# Tuning a minibinder against an RNA cyclic phosphodiesterase

The target is an RNA 2',3'-cyclic phosphodiesterase from Aminivibrio, and the binder is a 67-residue helical miniprotein. Every structure and binding effect here comes from computation, not measurement.

Target: MSGAVVRSFVCIPLPEAVKRTVEKQTAVTCREYPGLKWVGKELYHITLKFCGEHPVSVLEKFRKKAEYFISVNRPGTIRLRLGVPGAFPGLDRARTFFVGVEGETGKLEQLASLVESAASAAGMEKESRPFHPHVTLARTRRPERLELPSFTMDKPVEWDAKTILWLKSELRPWGAEYSTLQEWPLL

Starting design: MTEEEARLLLEAIGTDQEADARRAGYSPSDPRFYELVWDMYLEQTGGREDPEEAIRRARRELARRRR

A model of the two together, with the target as the first chain:
Amino acid sequence: MSGAVVRSFVCIPLPEAVKRTVEKQTAVTCREYPGLKWVGKELYHITLKFCGEHPVSVLEKFRKKAEYFISVNRPGTIRLRLGVPGAFPGLDRARTFFVGVEGETGKLEQLASLVESAASAAGMEKESRPFHPHVTLARTRRPERLELPSFTMDKPVEWDAKTILWLKSELRPWGAEYSTLQEWPLL
Amino acid sequence: MTEEEARLLLEAIGTDQEADARRAGYSPSDPRFYELVWDMYLEQTGGREDPEEAIRRARRELARRRR
């Protein structure tokens, strides 16, 4: 019988103006490191939870649990700010190049915990790593030493996060393709 | 990442990714298949988990499934 699974994650999208600013800030570095797998600005996001792969029945449980927890907790908008560039696990053997996220990160972590609770109630595996909000800018093809790019922001880049997205992820040779499974407003 | 590491990471993150890789145009005999496995690992973990630790976890999980 159908054993189809869906790969998905829950995230905060960036406003278009913030995406354009980040893209502009990475342009020089993108030319200097053409061997990295650079993320197109349309794909930028802040992951709250990577759900992994689950059958539709688990996804529908998660949808109901998330809608219930959101309706009860009524999480508000969250003021965020772009932080500084970094790499996971570090610059010496970088696997992911990112820009950090600052601002009301305590509220953001509470939101991630709310999503985690809904996922756990649906039977998804719990995330064990500490919450570290970021926007992935590029991924390496192999661990490599990365020098911090010339990433300058003359003024703070701030915005209000107003939406949670739950996205299906399909990884292609040319990059990721995302489609919306659900959207929930923050207010 | 070596081919062996990629195969073990694929097992760690689920065998259904092999079907998704084929739908994306990869074959398991194609070296680019292992690039996809690396991409899945990075999307899932951000690269914060050591690949060797992920491989050890996959081996324990696989052994448990075969009991």
């Amino acid at each position: 019988m159908s054993g189809a699974v869906v790969r998905s994650f829950v995230c905060i999208p960036l406003p278009e103006a913030v995406k354009r600013t980040v893209e502009k800030q990475t342009a020089v570095t993108c030319r200097e490191y053409p061997g990295l797998k650079w993320v197109g600005k349309e794909l930028y996001h802040i992951t709250l939870k990577f759900c992994g792969e689950h059958p539709v029945s688990v996804l529908e449980k998660f949808r109901k649990k998330a809608e219930y927890f959101i309706s009860v907790n009524r999480p508000g908008t969250i003021r965020l700010r772009l932080g500084v560039p970094g790499a996971f696990p570090g610059l010496d053997r970088a696997r992911t190049f990112f820009v950090g996220v600052e601002g009301e990160t305590g509220k953001l972590e509470q939101l991630a915990s709310l999503v985690e609770s809904a996922a756990s109630a649906a039977g998804m595996e719990k995330e064990s790593r500490p919450f570290h909000p970021h926007v992935t800018l590029a991924r390496t093809r192999r661990p490599e030493r990365l020098e911090l790019p010339s990433f300058t922001m003359d003024k703070p880049v701030e915005w209000d996060a107003k939406t949670i997205l739950w996205l299906k992820s399909e990884l292609r040779p040319w990059g990721a393709e995302y489609s919306t499974l659900q959207e929930w407003p923050l207010l | 990442m070596t081919e062996e590491e990629a195969r073990l990471l694929l097992e760690a993150i689920g065998t259904d990714q092999e079907a998704d890789a084929r739908r994306a145009g990869y074959s398991p005999s194609d070296p680019r298949f292992y690039e996809l496995v690396w991409d899945m690992y990075l999307e899932q973990t951000g690269g914060r988990e050591d690949p060797e630790e992920a491989i050890r976890r996959a081996r324990r999980e696989l052994a448990r499934r075969r009991r």

The binder lays its third helix and the following loop against an arginine-rich surface. Its Met40 rests on target Arg7 and Leu171, its Glu43 forms a salt bridge with Arg7, and its Trp38, Leu42 and Pro51 lie against target Arg95.

Each design is compared with its parent, the best so far. Mutations are always in the binder, and the residues they contact belong to the target.

1. What comes of mutating leucine 42 to methionine, glutamine 44 to arginine, threonine 45 to asparagine and glutamate 49 to glutamine? Leu42 touches target Arg95 and Arg139, Gln44 touches Phe50, and Gln44, Thr45 and Glu49 all contact Arg129. Result: The design ranks far worse, with no reliable pose. Adding positive charge and removing an acid near Arg129 may be responsible.

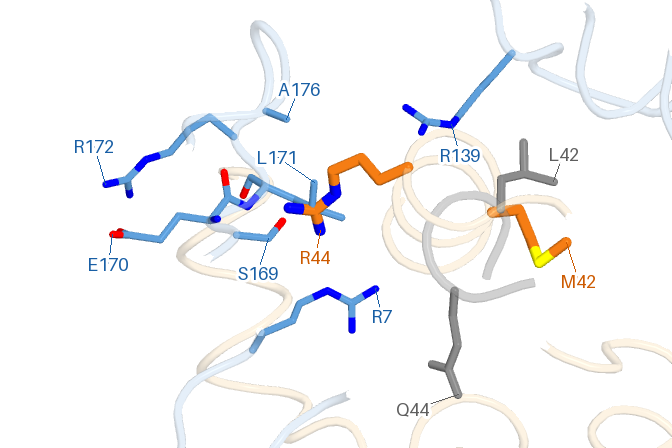
Arg44 and Met42, overlaid on the parent's pose near target Arg7, Arg139 and Leu171, with old side chains gray, new ones orange and target residues blue. These views use one predicted model apiece and draw its polar contacts as dashes; a bond that most other predictions lack is treated as absent in the text.

2. How about aspartate 16 to glutamate, glutamate 35 to arginine, arginine 48 to isoleucine and aspartate 50 to alanine? Arg48 lies against target Phe88 and Arg129 and hydrogen-bonds to Pro130's backbone; the others make little contact. Result: This is a much poorer predicted binder, and its placement is uncertain. The lost hydrogen bond and lost acids are both suspects.

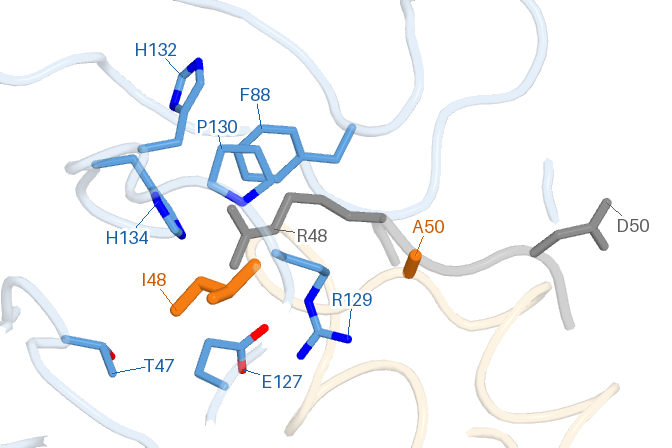
Ile48 and Ala50, overlaid on the parent's pose near target Phe88, Arg129 and Pro130.

3. What does aspartate 50 to glycine do alone? Asp50 only grazes target Arg95. Result: The predicted effect is strongly negative, and no dependable pose emerges. So faint a contact hardly explains this; Asp50 may instead cap the start of helix 4 and steady the loop.

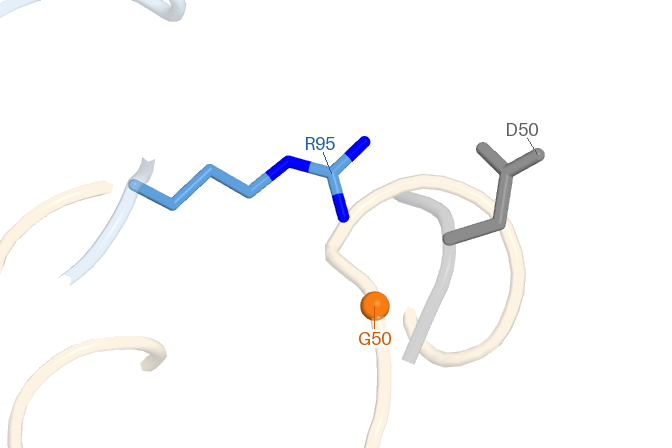
Gly50, overlaid on the parent's pose near target Arg95.

4. What about methionine 1 to isoleucine, glutamine 17 to tyrosine, glutamine 44 to asparagine and glutamate 49 to proline? Met1 and Gln17 make little or no contact, Gln44 meets target Phe50, and Glu49 bonds to Arg95 and Arg129. Result: The design is expected to be a much weaker binder, with an unresolved pose. Proline cannot form a salt bridge and may distort the loop.

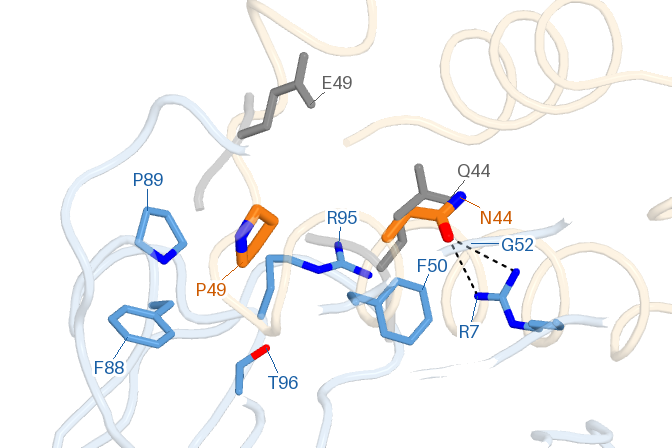
Pro49 and Asn44 with target Phe50, Phe88 and Arg95.

5. How do methionine 1 to threonine, alanine 24 to valine, methionine 40 to glutamate and aspartate 50 to asparagine fare? Of these, only Met40 makes firm contact, with target Arg7 and Leu171. Result: The design ranks worse and cannot be placed with confidence. A charge beside greasy Leu171 is one plausible cost.

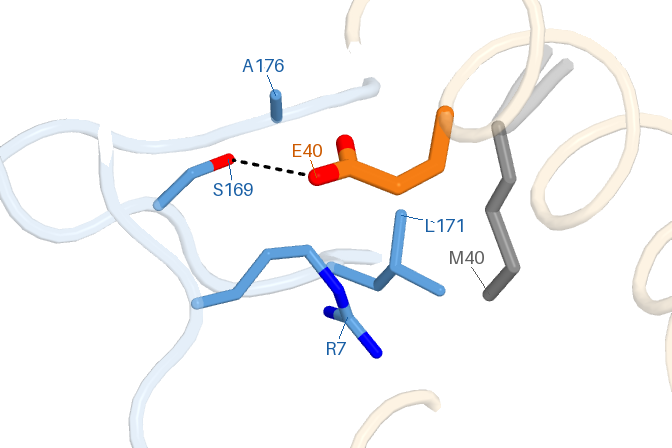
Glu40 with target Arg7 and Leu171.

6. What happens with glutamate 35 to lysine? Glu35, in helix 3, brushes target Lys37 and Arg141. Result: The mutation is predicted to diminish binding sharply, leaving no trustworthy pose. Both neighbors are positive, so repulsion probably replaces attraction.

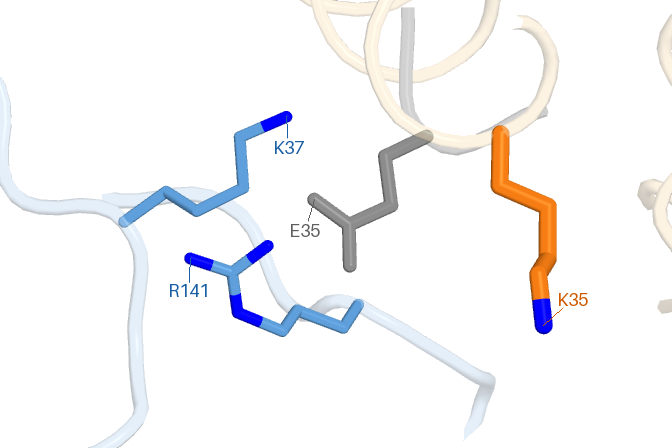
Lys35 with target Lys37 and Arg141.

7. What of isoleucine 13 to leucine with proline 51 to glycine? Ile13 skims target Glu53, while Pro51 rests on Arg95. Result: The pair gives a poorer predicted binder with an uncertain pose. Glycine gives up proline's ring and may loosen the start of helix 4.

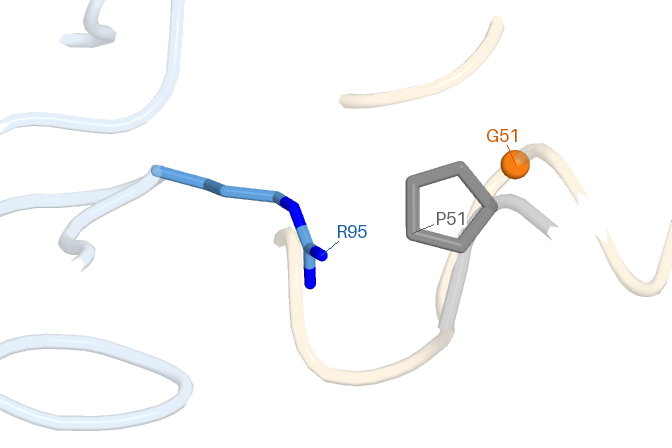
Gly51 with target Arg95.

8. What follows from threonine 15 to valine, glutamate 35 to aspartate, leucine 36 to arginine and glycine 46 to aspartate? Thr15 has no steady contact, Glu35 is marginal, Leu36 touches target Leu171, and Gly46's backbone bonds to Thr96. Result: The design ranks far better and becomes the parent. Val15 meets target Glu53, Asp35 pairs with Arg141, and Arg36 hydrogen-bonds to Leu171's backbone. Asp46 keeps the Thr96 bond, lies against Phe88 and hydrogen-bonds to His134. Elsewhere, binder Arg23 pairs with Glu53, Asp39 with Arg141 and Gln44 with Arg7, while Tyr26 and Trp38 lose contacts. Better polar pairing probably helps, though no single mutation can be credited.

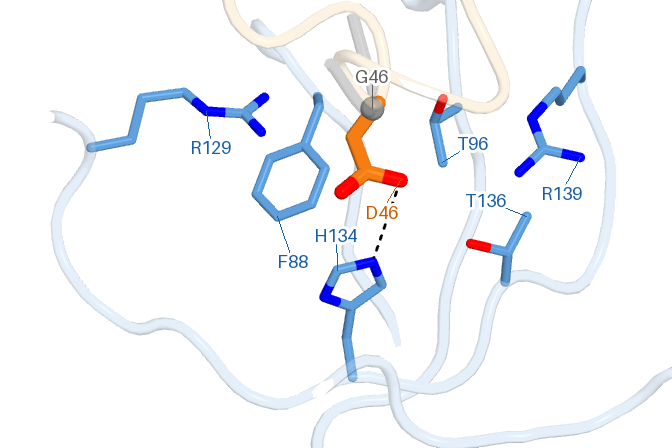
Asp46 with target Phe88, Thr96 and His134.

9. How does valine 15 to aspartate compare? Val15 sits in a loop against target Glu53. Result: A much weaker binder is expected. Asp15 gains a salt bridge to Arg7 but sits near negative Glu53, and the Asp39–Arg141 and Gln44–Arg7 links disappear. Repulsion and these losses seem to outweigh the gain.

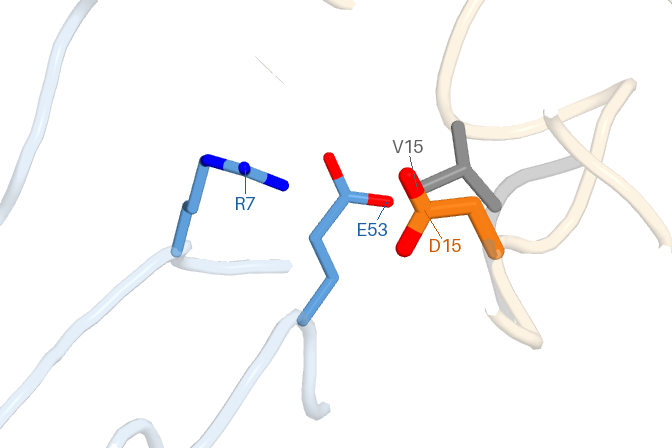
Asp15 with target Arg7 and Glu53.

10. What is the effect of glutamate 3 to arginine? Glu3, in helix 1, has no steady target contact. Result: The mutation is predicted to boost binding and is carried forward. Arg3 makes no lasting contact either. Binder Trp38 regains Arg141 while Leu42 loses Arg139, which does not clearly explain the improvement.

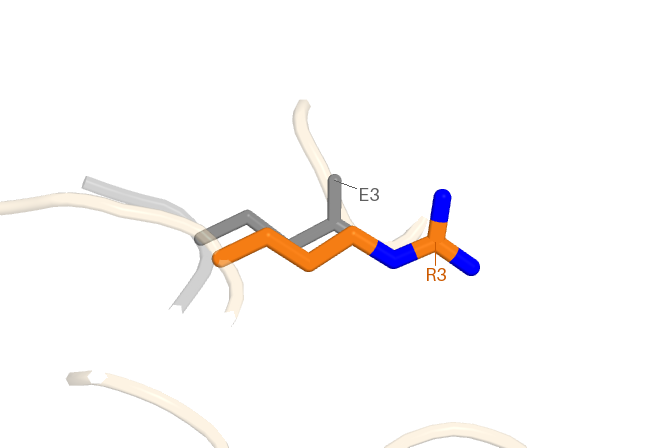
Arg3, with no target residue close enough to draw.

11. And glutamine 17 to alanine with arginine 22 to glutamate? Neither helix 2 residue steadily touches the target. Result: This is a better predicted binder and the new parent. Both positions stay off the interface; binder Leu42 recovers Arg139, and binder Glu52 loses a salt bridge to Arg93. The effect may be indirect, perhaps through alanine's preference for helices.

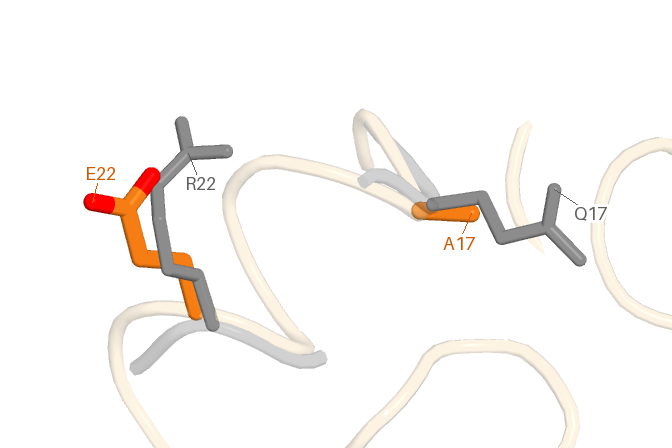
Ala17 and Glu22, with no target residue close enough to draw.

12. What do aspartate 39 to glutamate and arginine 48 to methionine bring? Asp39 pairs with target Lys37 and Arg141; Arg48 bonds to Pro130's backbone while sitting near like-charged Arg129. Result: The predicted effect is negative. Glu39 keeps Lys37 and touches Leu171 but loses Arg141, while binder Met40 and Glu43 slip off Leu171. Met48 retains the packing without the hydrogen bond. Relieving the repulsion apparently cannot repay these losses.

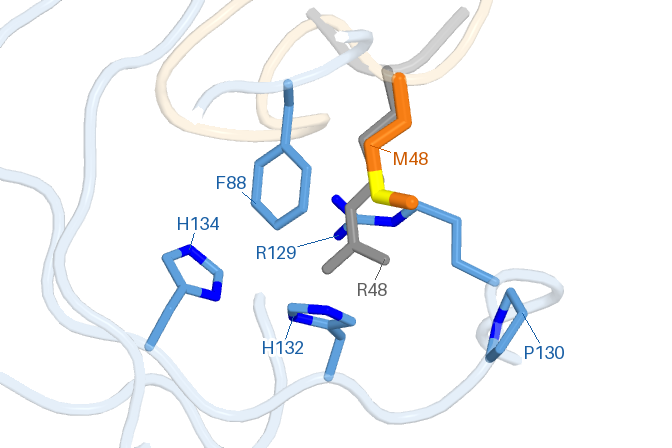
Met48 with target Phe88, Arg129 and Pro130.

13. How about arginine 36 to threonine and aspartate 46 to serine? Arg36 bonds to target Leu171's backbone, and Asp46 contacts Phe88, Thr96 and His134. Result: The design ranks far worse. Thr36 loses its grip on the target. Ser46 keeps the same partners, but binder Glu43 lets go of Arg139 and Thr45 of Arg129. Arginine's reach, aspartate's charge or both may matter.

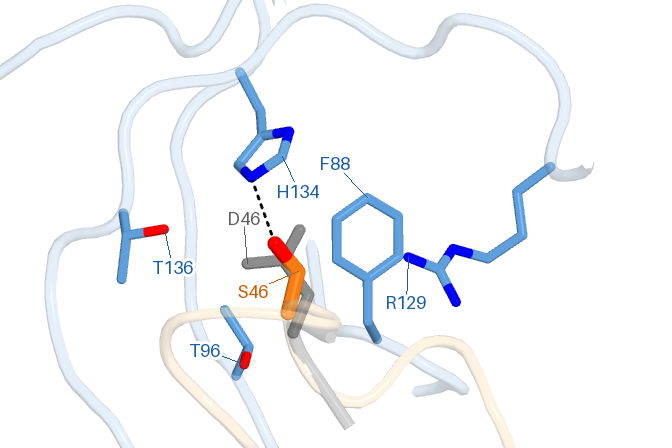
Ser46 with target Phe88, Thr96 and His134.

14. What comes of glutamate 43 to threonine with glycine 47 to valine? Glu43 bonds to target Arg7 and Ser169 and lies against Phe50, Arg139 and Leu171; Gly47 brushes Pro89, Arg95 and Thr96. Result: The pair is predicted to diminish binding greatly, and no convincing pose remains. Threonine is short and uncharged, and valine may strain the loop.

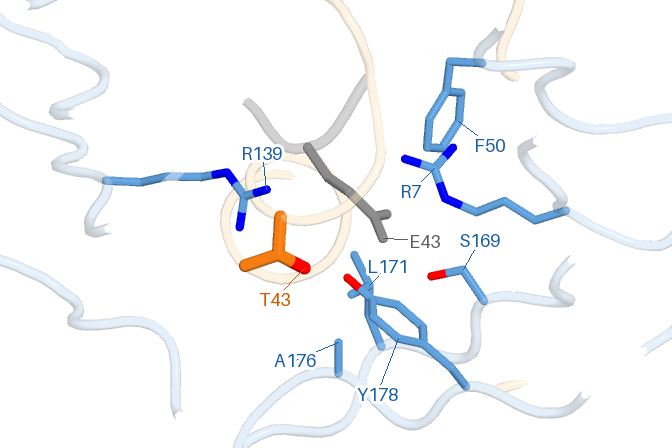
Thr43, overlaid on the parent's pose near target Arg7, Phe50 and Ser169.

15. What about isoleucine 13 to methionine, aspartate 39 to asparagine, glutamine 44 to glutamate and aspartate 46 to glutamate? Ile13 grazes target Arg7, Asp39 pairs with Lys37 and Arg141, Gln44 hydrogen-bonds to Arg7, and Asp46 to His134. Result: This is a far poorer predicted binder. Met13 makes no steady contact, Asn39 loses its salt bridges, and Glu44 drops the Arg7 bond, while Glu46 retains its partners. The missing polar links are the likeliest cause.

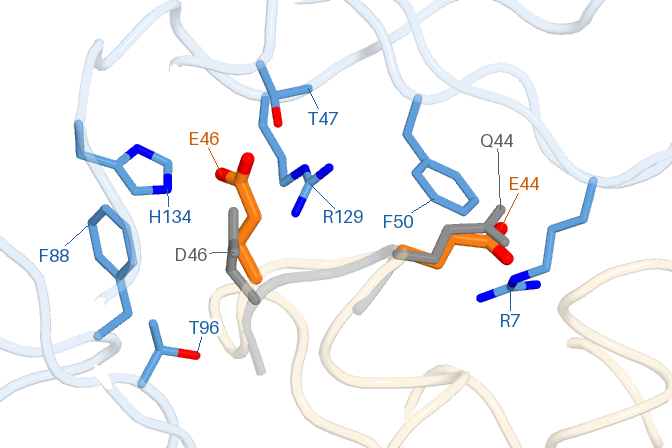
Glu46 and Glu44 with target Arg7, Phe50, Phe88 and His134.

16. How do arginine 23 to asparagine, arginine 36 to tyrosine, aspartate 46 to threonine and arginine 48 to leucine fare? The original residues bond to target Glu53, Leu171, His134 and Pro130, respectively. Result: The predicted effect is strongly negative, with no settled pose. Replacing so many charged anchors probably costs too much.

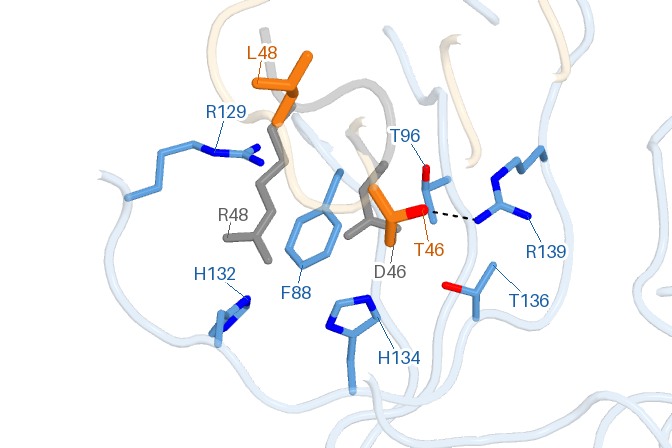
Thr46 and Leu48 with target Phe88, Arg129 and His134.

17. What happens with arginine 36 to lysine and aspartate 46 to threonine? Arg36 holds target Leu171's backbone, and Asp46 sits among Phe88, Thr96 and His134. Result: The design ranks far worse and lacks a reliable pose. Lysine keeps the charge but may not reproduce arginine's hydrogen bonding, and branched, neutral threonine may fit the loop poorly.

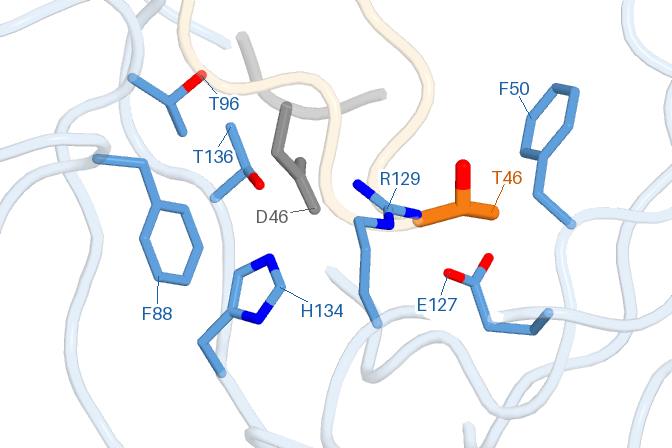
Thr46, overlaid on the parent's pose near target Phe88, Thr96 and His134.

The best overall is design 11, which combines the mutations of designs 8, 10 and 11. It ranks far better than the start, and its interface is predicted with confidence.

Final design: MTREEARLLLEAIGVDAEADAERAGYSPSDPRFYDRVWDMYLEQTDGREDPEEAIRRARRELARRRR

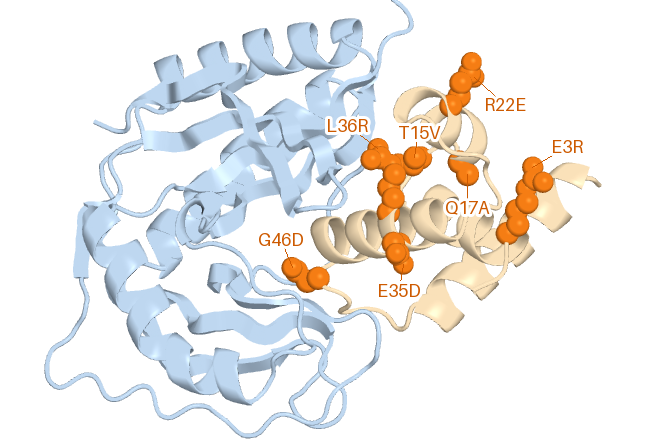
The final complex, with the target pale blue, the binder pale orange and side chains that differ from the start as orange spheres.

The predictions favor a binder whose third helix presents acids to the target's basic residues: Asp35 to Arg141, Asp39 to Lys37 and Arg141, and Glu43 to Arg7. Binder Trp38, Met40, Leu42 and Pro51 supply nonpolar surface against Leu171 and the arginine side chains, while Gln44 spans Arg7 and Phe50. The following loop does best with Asp46 by target His134, and with Gly47 and Asp50 intact.

Positive charge has its places too: binder Arg36 and Arg48 reach the target's backbone, and Arg23 pairs with Glu53. Many of these preferences come from grouped mutations and remain tentative. The clearest warnings from the predictions, each from a single mutation, are against lysine at binder position 35, glycine at 50, and aspartate at 15, where neutral valine better suits target Glu53.